# Mutations in a nanobody designed against YvbK

The starting design was a 115-residue nanobody modelled against a largely hydrophobic face of the strands of YvbK, a putative N-acetyltransferase from Bacillota.

Target sequence: MKIRKVLENKKAYIDLLLLADEQESMIDKYLERGEMFVLDDDGVKAECVVTKEGDGIYEIKSIAVKPDCQRKGYGKN

Starting design: QLQLVESGGGLVQAGGSMRLSCAASRNILLYTVGWHRQAPGKQRELVAKIFIEFVSYADSVKGRFTISRDNTKNTVYLQMNSLKVEDTAVYYCAAWMYGVPPAYWGQGTQVTVSS

Folding the sequences together gives this model.
Amino acid sequence: MKIRKVLENKKAYIDLLLLADEQESMIDKYLERGEMFVLDDDGVKAECVVTKEGDGIYEIKSIAVKPDCQRKGYGKN
Amino acid sequence: QLQLVESGGGLVQAGGSMRLSCAASRNILLYTVGWHRQAPGKQRELVAKIFIEFVSYADSVKGRFTISRDNTKNTVYLQMNSLKVEDTAVYYCAAWMYGVPPAYWGQGTQVTVSS
Repeated sequence: MKIRKVLENKKAYIDLLLLADEQESMIDKYLERGEMFVLDDDGVKAECVVTKEGDGIYEIKSIAVKPDCQRKGYGKN
Repeated sequence: QLQLVESGGGLVQAGGSMRLSCAASRNILLYTVGWHRQAPGKQRELVAKIFIEFVSYADSVKGRFTISRDNTKNTVYLQMNSLKVEDTAVYYCAAWMYGVPPAYWGQGTQVTVSS
């Protein structure tokens, strides 16, 4: 189980992003400027996008877990 | 259930340093983990938090405290430098996921700063 930063082609994970925001136009408002991370646990299972909003301030703009993994509460081994 | 256990508290002279540890019973990669403190007669206040590589601090501790994590040990640390008597409190570790209220709290560790 590993968190990795997505450096290119963030929309490769559009299906996960759409779980957090139903409309791609809403995702477009933050995706390029945001820092995106994925949880890889035998394949990508979750994503988040974080933006810096000021000195020492960050905001989680998106976070989603694949439906078949949501009940398990990621944070379990 | 996620369990959090704080350690590292104790008595320290003003101007000194101390490191607190918060050991989690399982993986906390998608959790925000925060250190809170409660001084006698005061409300509990958030001191520092960490999510992935993103950190945030209360103004009262900025520049003196550093929060960090070791994902291989499921542990979050609070390095406290240049301690002041007003830092005396019970320090609690808490963990939560975005959009969900804090669900998990440790039992707390006492930090006492003497002049």

Residues are numbered sequentially along each chain, not by an antibody scheme. The binder's CDR2 supplied most of the interface. Its Phe51 lay against target Cys48, Tyr58 and Ile60, its Ile52 against target Ile3 and Phe37, and its Phe54 against target Glu35, Phe37, Val50 and Tyr58. Binder Glu53 also met target Phe37, close to the like charge of target Glu35. In CDR1, Arg26 hydrogen-bonded to the backbone of target Gly73, while Asn27 and Leu29 together covered target Met1 and Ile3. In CDR3, Tyr98 rested on target Ile60.

All structures and effects described here are computed predictions that have not been verified by measurement. Each variant was built on, and compared with, the best design so far, called the template. Mutations always refer to the binder.

## L29I+V55K

The L29I+V55K variant was predicted to bind about as tightly as the template. Binder Ile29 kept the contact with target Ile3 but lost target Met1, and Lys55, like the valine before it, only grazed target Gly56 and Tyr58. Binder Tyr98 gained a hydrogen bond to the backbone of target Ile60, without net benefit. Neither mutation was kept.

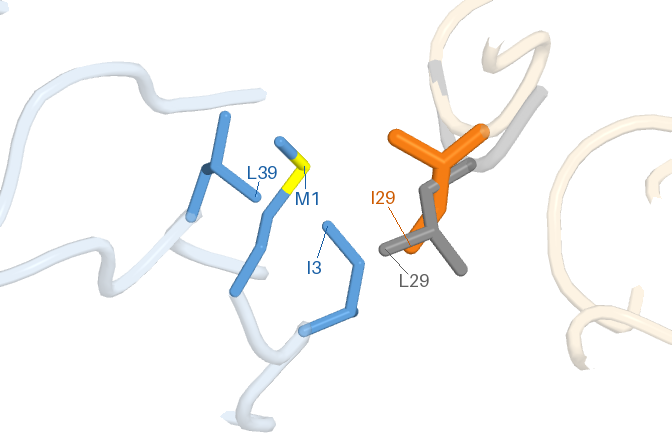
L29I near target Met1, Ile3 and Leu39, with the old side chain in gray, the new one in orange and target residues in blue. Only one of the repeated predictions is pictured each time, with dashes for its possible hydrogen bonds; the text follows the consensus of the predictions, so the two can differ.

## F51L

In the model, the F51L variant bound less strongly than the template and was dropped. The phenylalanine had lain against target Cys48, Tyr58 and Ile60, whereas the leucine variant could not be placed reliably. Leucine is hydrophobic but smaller, and probably could not cover this patch as the flat ring did.

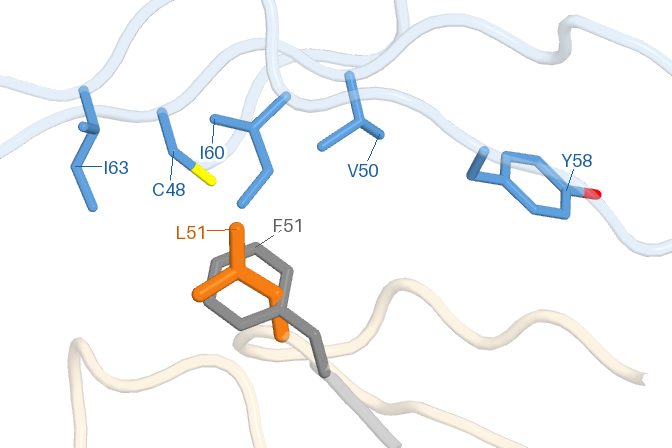
F51L beside target Cys48, Val50, Tyr58, Ile60 and Ile63.

## Y31L+S56E

The predicted effect of Y31L+S56E was stronger binding, and both mutations entered the template. In CDR2, Ser56 had only brushed the target, but Glu56 lay along target Ile57 and Tyr58 and hydrogen-bonded to the latter's backbone. In CDR1, position 31 traded faint contact with target Tyr74 and Gly75 for faint contact with target Asn77. The longer reach of glutamate seemed the likelier cause, although this variant did not separate the two.

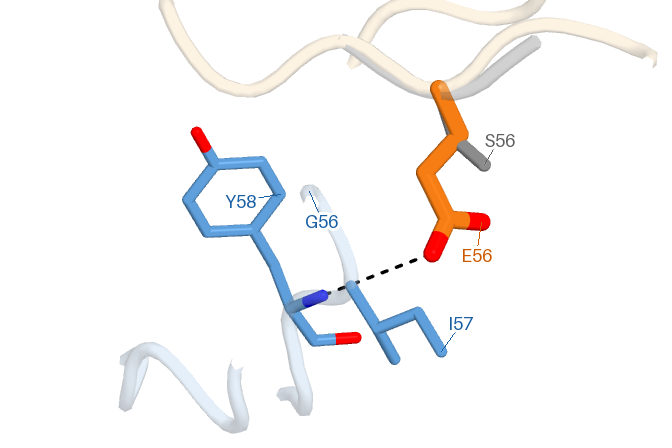
S56E beside target Gly56, Ile57 and Tyr58.

## R26A+F54E+V55W

With R26A+F54E+V55W in place, modelled binding was far weaker, so the template stood. No dependable pose emerged. The mutations removed binder Arg26, by now hydrogen-bonded to target Asn77, enlarged the peripheral Val55, and put a charge where Phe54 had sat. A carboxylate would plausibly be unwelcome beside target Phe37, Val50 and the acidic Glu35, but any of the three could have contributed.

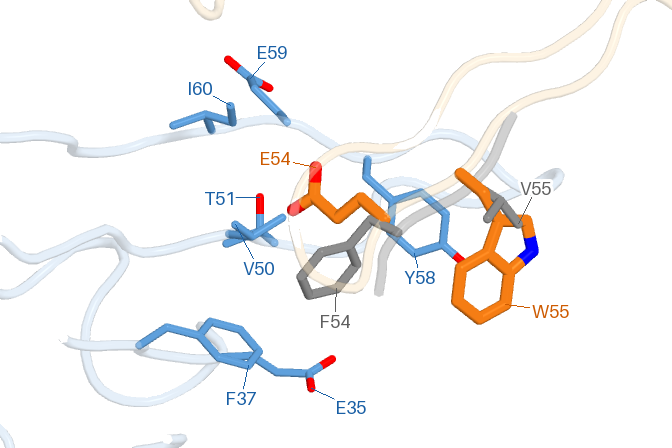
F54E and V55W laid onto the template's pose, near target Glu35, Phe37, Val50 and Tyr58.

## N27E+F54M

N27E+F54M was computed to lower affinity sharply and was discarded. In the template, Asn27 touched target Met1 and Phe54 lay against the target aromatics Phe37 and Tyr58. The variant's placement was uncertain. Flexible methionine may have been a poor substitute for a rigid ring, though the new CDR1 charge could also have mattered.

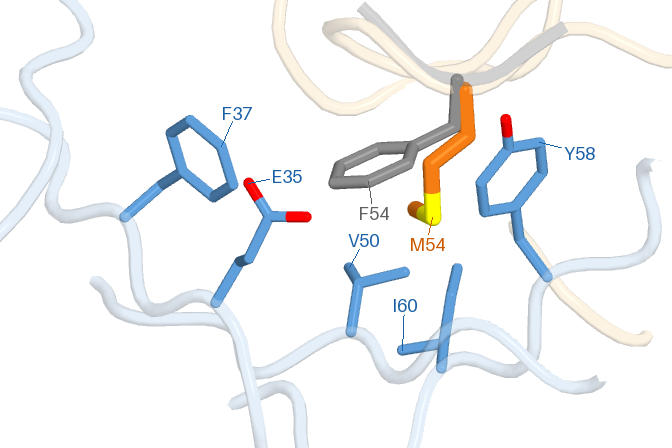
F54M laid onto the template's pose, near target Glu35, Phe37, Val50 and Tyr58.

## R26S+F54W+E56Y

Predicted binding after R26S+F54W+E56Y was greatly reduced, and none of these mutations was kept. The model found no convincing pose. Tryptophan preserved aromatic character at binder position 54 but may have been too bulky. Binder Arg26 and Glu56, which had hydrogen-bonded to target Asn77 and Tyr58 respectively, were replaced too, leaving the cause unresolved.

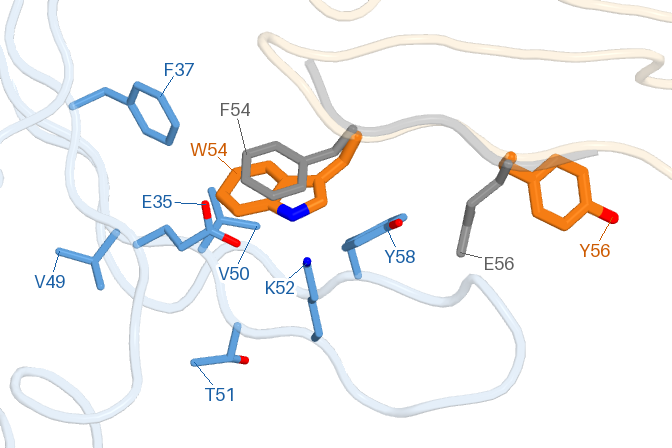
F54W and E56Y laid onto the template's pose, near target Phe37, Val50, Lys52 and Tyr58.

## L29I+Y98H+A103P

The L29I+Y98H+A103P variant was predicted to bind far more tightly and became the template. Where binder Tyr98 had simply rested on target Ile60, His98 also hydrogen-bonded to that residue's backbone and reached target Ile63. Binder Ile29 kept target Ile3 and Leu39 but gave up target Met1, and position 103 made no lasting contact before or after. The compact imidazole may have fitted better, or proline may have stiffened CDR3, but no mutation could be credited alone.

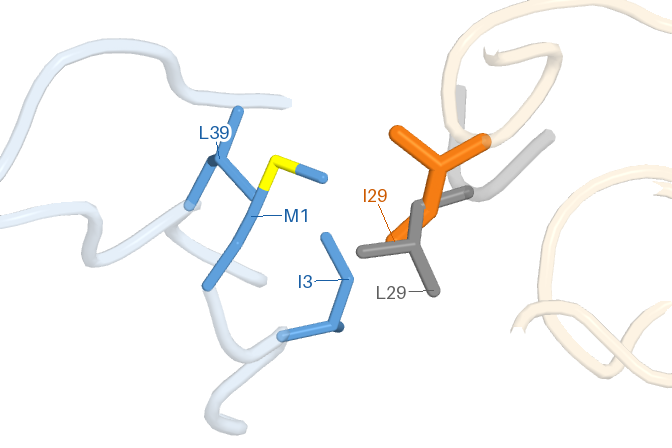
L29I beside target Met1, Ile3 and Leu39.

## F51M

In the model, the F51M variant bound much less strongly and was set aside. The template's Phe51 contacted target Cys48, Val50, Ile60 and Ile63, while methionine gave no reliable pose. As with leucine, hydrophobicity alone appeared insufficient, pointing to a need for the ring's size and shape.

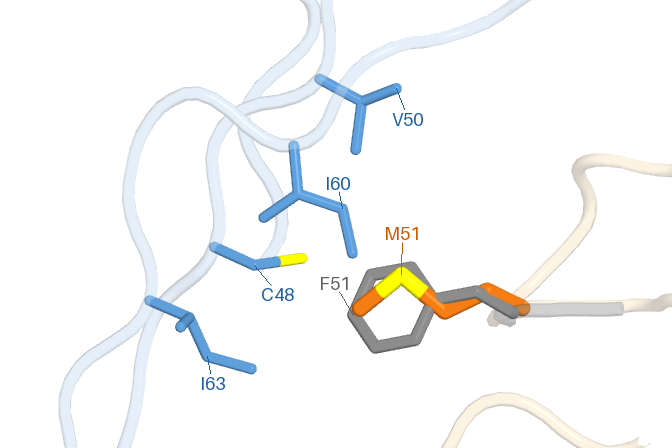
F51M beside target Cys48, Val50, Ile60 and Ile63.

## M97F

The expected effect of M97F was much stronger binding, and it was carried forward. In CDR3, Met97 had scarcely reached target Ile63, whereas Phe97 packed against target Ile63, Val65 and Lys76. As the only mutation, it accounted for the gain. The broad, rigid ring probably buried nonpolar surface that methionine had left uncovered.

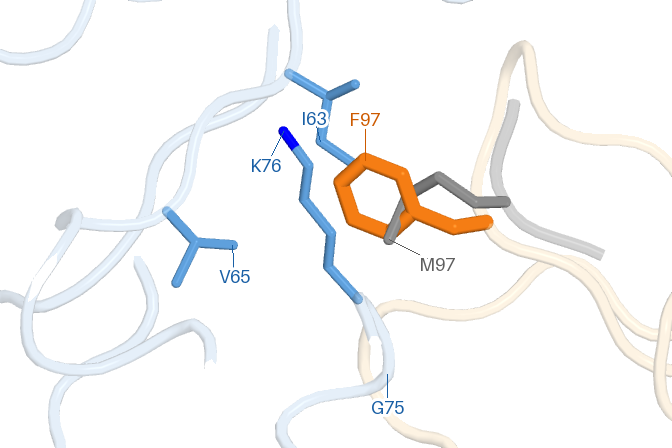
M97F beside target Ile63, Val65, Gly75 and Lys76.

## F51R

With F51R in place, predicted binding was far weaker, and the phenylalanine was retained. Its ring had been surrounded by target Cys48, Val50, Tyr58, Ile60 and Ile63, but the arginine variant could not be positioned with confidence. Burying a charge in this patch, without a partner to offset the loss of water, was probably costly.

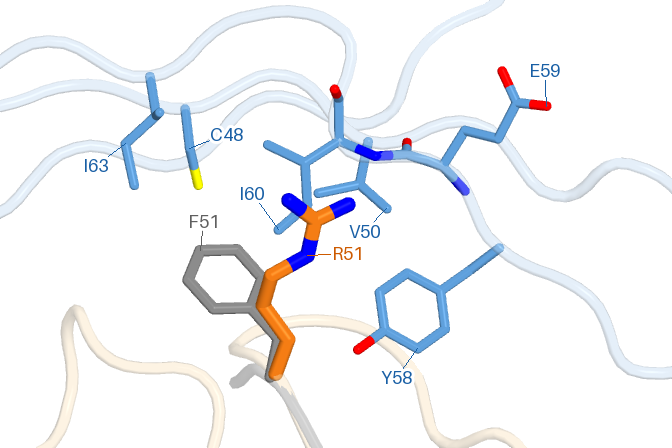
F51R laid onto the template's pose, near target Cys48, Val50, Tyr58, Ile60 and Ile63.

## V55M

V55M was computed to leave affinity about the same, so the template was unchanged. Methionine, like valine, only skimmed target Gly56 and Tyr58. Despite lying between the well-engaged binder residues Phe54 and Glu56, this side chain appeared to contribute little.

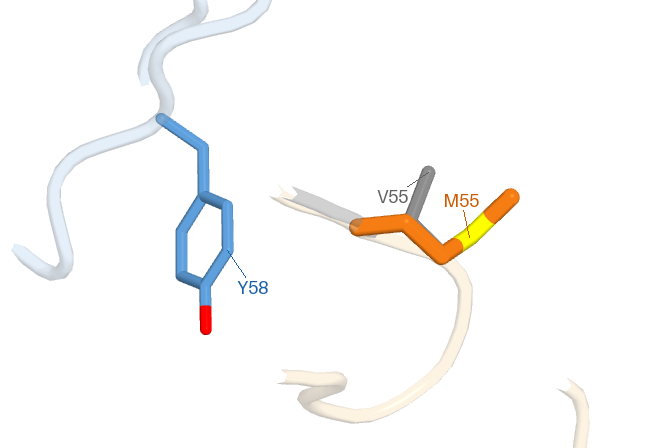
V55M beside target Tyr58.

## V55T+H98K

Predicted binding after V55T+H98K was greatly reduced, and the pair was dropped. Binder Thr55 stayed peripheral, and Lys98 kept the histidine's backbone hydrogen bond to target Ile60 and its packing with target Ile60 and Ile63. These local contacts did not explain the loss. Elsewhere, binder Phe54 lost target Lys52 and binder Phe97 lost target Val65, suggesting a shift in how the nanobody sat.

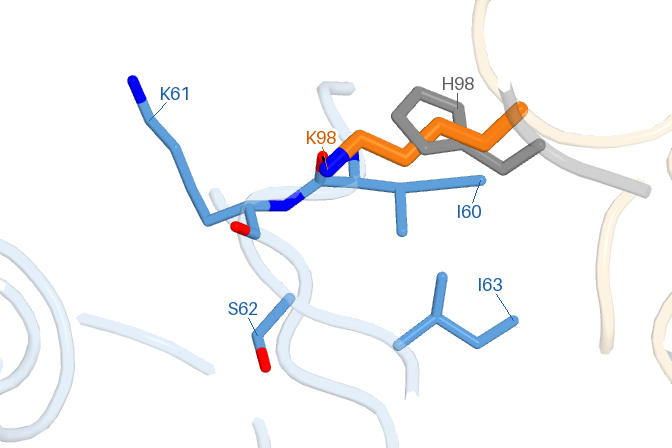
H98K beside target Ile60, Lys61, Ser62 and Ile63.

## V55I+E56S

The V55I+E56S variant was predicted to bind less tightly and was not kept. Returning binder position 56 to serine removed the packing along target Ile57 and Tyr58, together with the backbone hydrogen bond. Binder Ile55 remained as marginal as valine. The result mirrored the earlier gain with glutamate and supported a role for Glu56, although again two residues changed together.

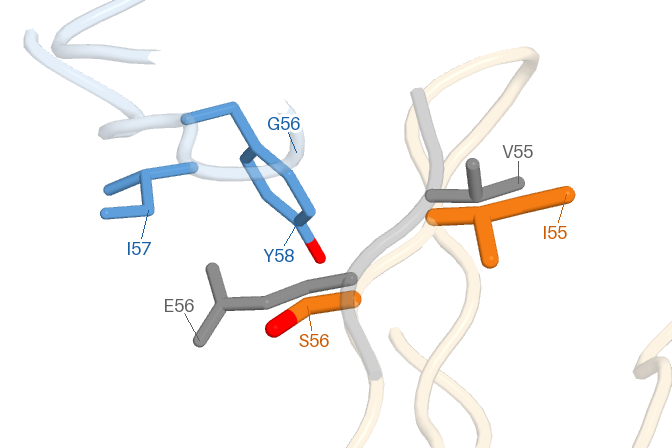
E56S and V55I beside target Gly56, Ile57 and Tyr58.

## T32S+F51T+F97Y

In the model, the T32S+F51T+F97Y variant bound much less strongly and was discarded. It had no trustworthy pose. Binder Thr32 had only grazed target Tyr58 and Ile60, whereas both phenylalanines had been well packed. Given the earlier single mutations, losing binder Phe51 may have been enough, so the effect of a hydroxyl at position 97 remained unknown.

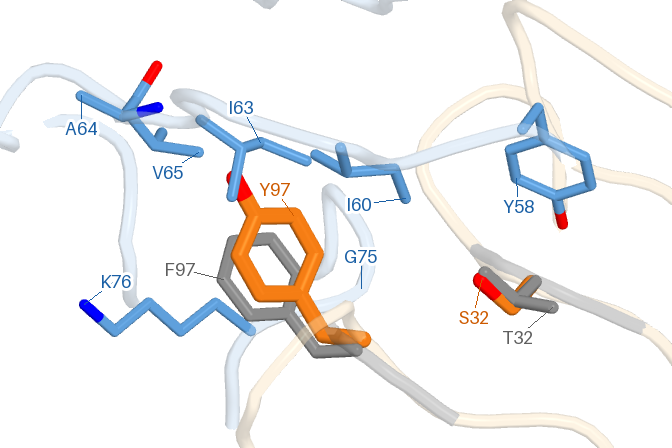
F97Y and T32S laid onto the template's pose, near target Tyr58, Ile60, Ile63, Val65 and Lys76.

## L31N+F54V+H98M

The expected effect of L31N+F54V+H98M was much weaker binding, and the template stood. The variant could not be placed securely. In the template, Leu31 touched target Gly75, His98 bonded to the backbone of target Ile60, and Phe54 spanned target Glu35, Phe37, Val50, Lys52 and Tyr58. Valine was probably too short to cover that surface, though the other mutations may have added to the loss.

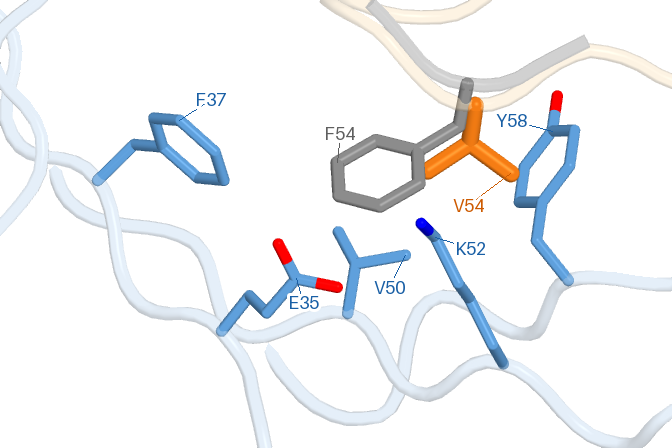
F54V laid onto the template's pose, near target Glu35, Phe37, Val50, Lys52 and Tyr58.

## I50L+F54H

With I50L+F54H in place, modelled binding was far weaker, and neither mutation was adopted. The pose was again uncertain. Binder Ile50 had made only glancing contact with target Tyr58, so the smaller, more polar ring at position 54 seemed the likelier problem. An effect of Leu50 on the shape of CDR2 could not be excluded.

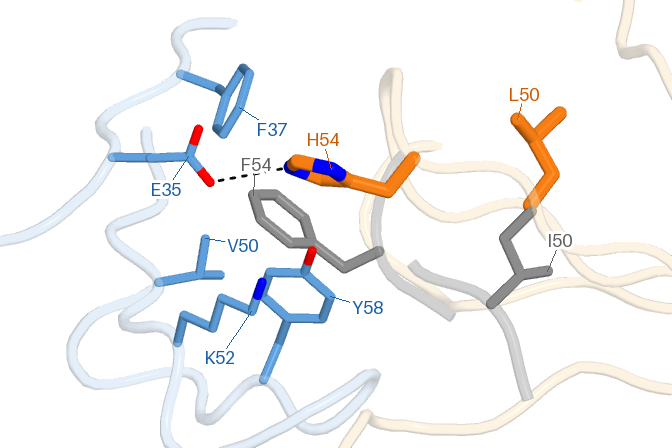
F54H and I50L beside target Glu35, Phe37, Val50, Lys52 and Tyr58.

## I29M+E56Y

I29M+E56Y was computed to lower affinity steeply and was set aside. Binder Met29 kept target Ile3 but exchanged target Leu39 for Met1. Binder Tyr56 lost the glutamate's packing and hydrogen bond and merely brushed target Gly56, suggesting that size alone did not serve there. The binder's Phe54 and Phe97 also lost target Lys52 and Val65 respectively, so the disturbance extended beyond the mutated sites.

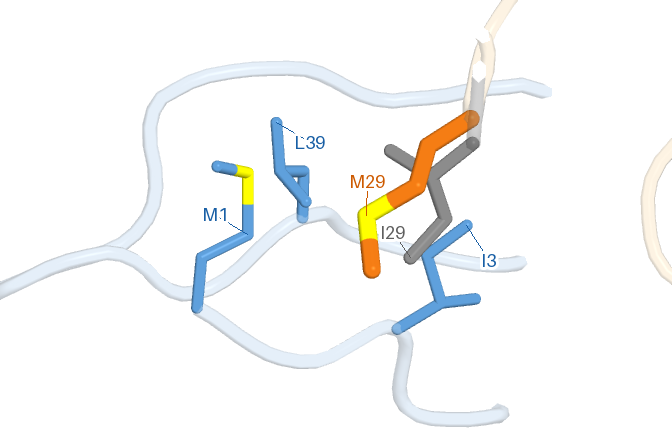
I29M beside target Met1, Ile3 and Leu39.

## The final design and what the target favored

The best design overall carried L29I+Y31L+S56E+M97F+Y98H+A103P. It was predicted to bind far more strongly than the starting design, and its interface was modelled with confidence.

Final sequence: QLQLVESGGGLVQAGGSMRLSCAASRNIILLTVGWHRQAPGKQRELVAKIFIEFVEYADSVKGRFTISRDNTKNTVYLQMNSLKVEDTAVYYCAAWFHGVPPPYWGQGTQVTVSS

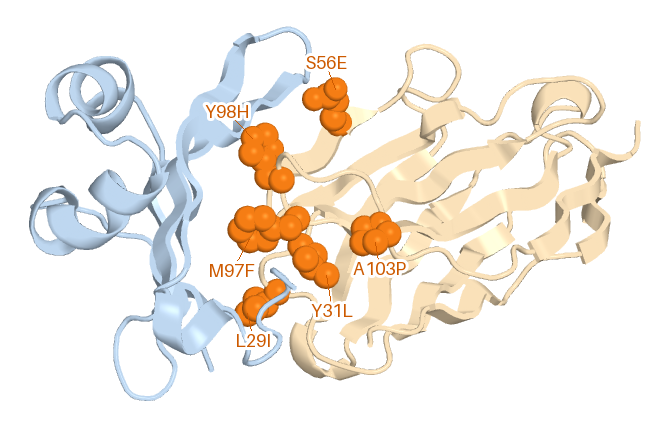
The whole final complex, with the target in pale blue, the binder in pale orange and side chains that differ from the start as orange spheres.

The predictions favored a binder that covered the target's hydrophobic strands with three phenylalanines. Binder Phe51 sat among target Cys48, Val50, Tyr58, Ile60 and Ile63, binder Phe54 covered the patch around target Phe37, and binder Phe97 extended the interface to target Val65 and Lys76. Single mutations supported the rings at positions 51 and 97. The evidence at position 54 was consistent but came only from combined mutations.

Around this core, the predictions favored glutamate at binder position 56 and histidine at 98, each combining packing with a hydrogen bond to the target backbone. Aliphatic side chains at binder positions 29, 30 and 52 covered the region around target Ile3 and Leu39, although the last two were never varied. Position 55 offered little to gain. The predictions argued against smaller, flexible or charged replacements for binder Phe51 and, less directly, against serine or tyrosine at 56, lysine at 98, and exchanging Phe54 even for tryptophan or histidine.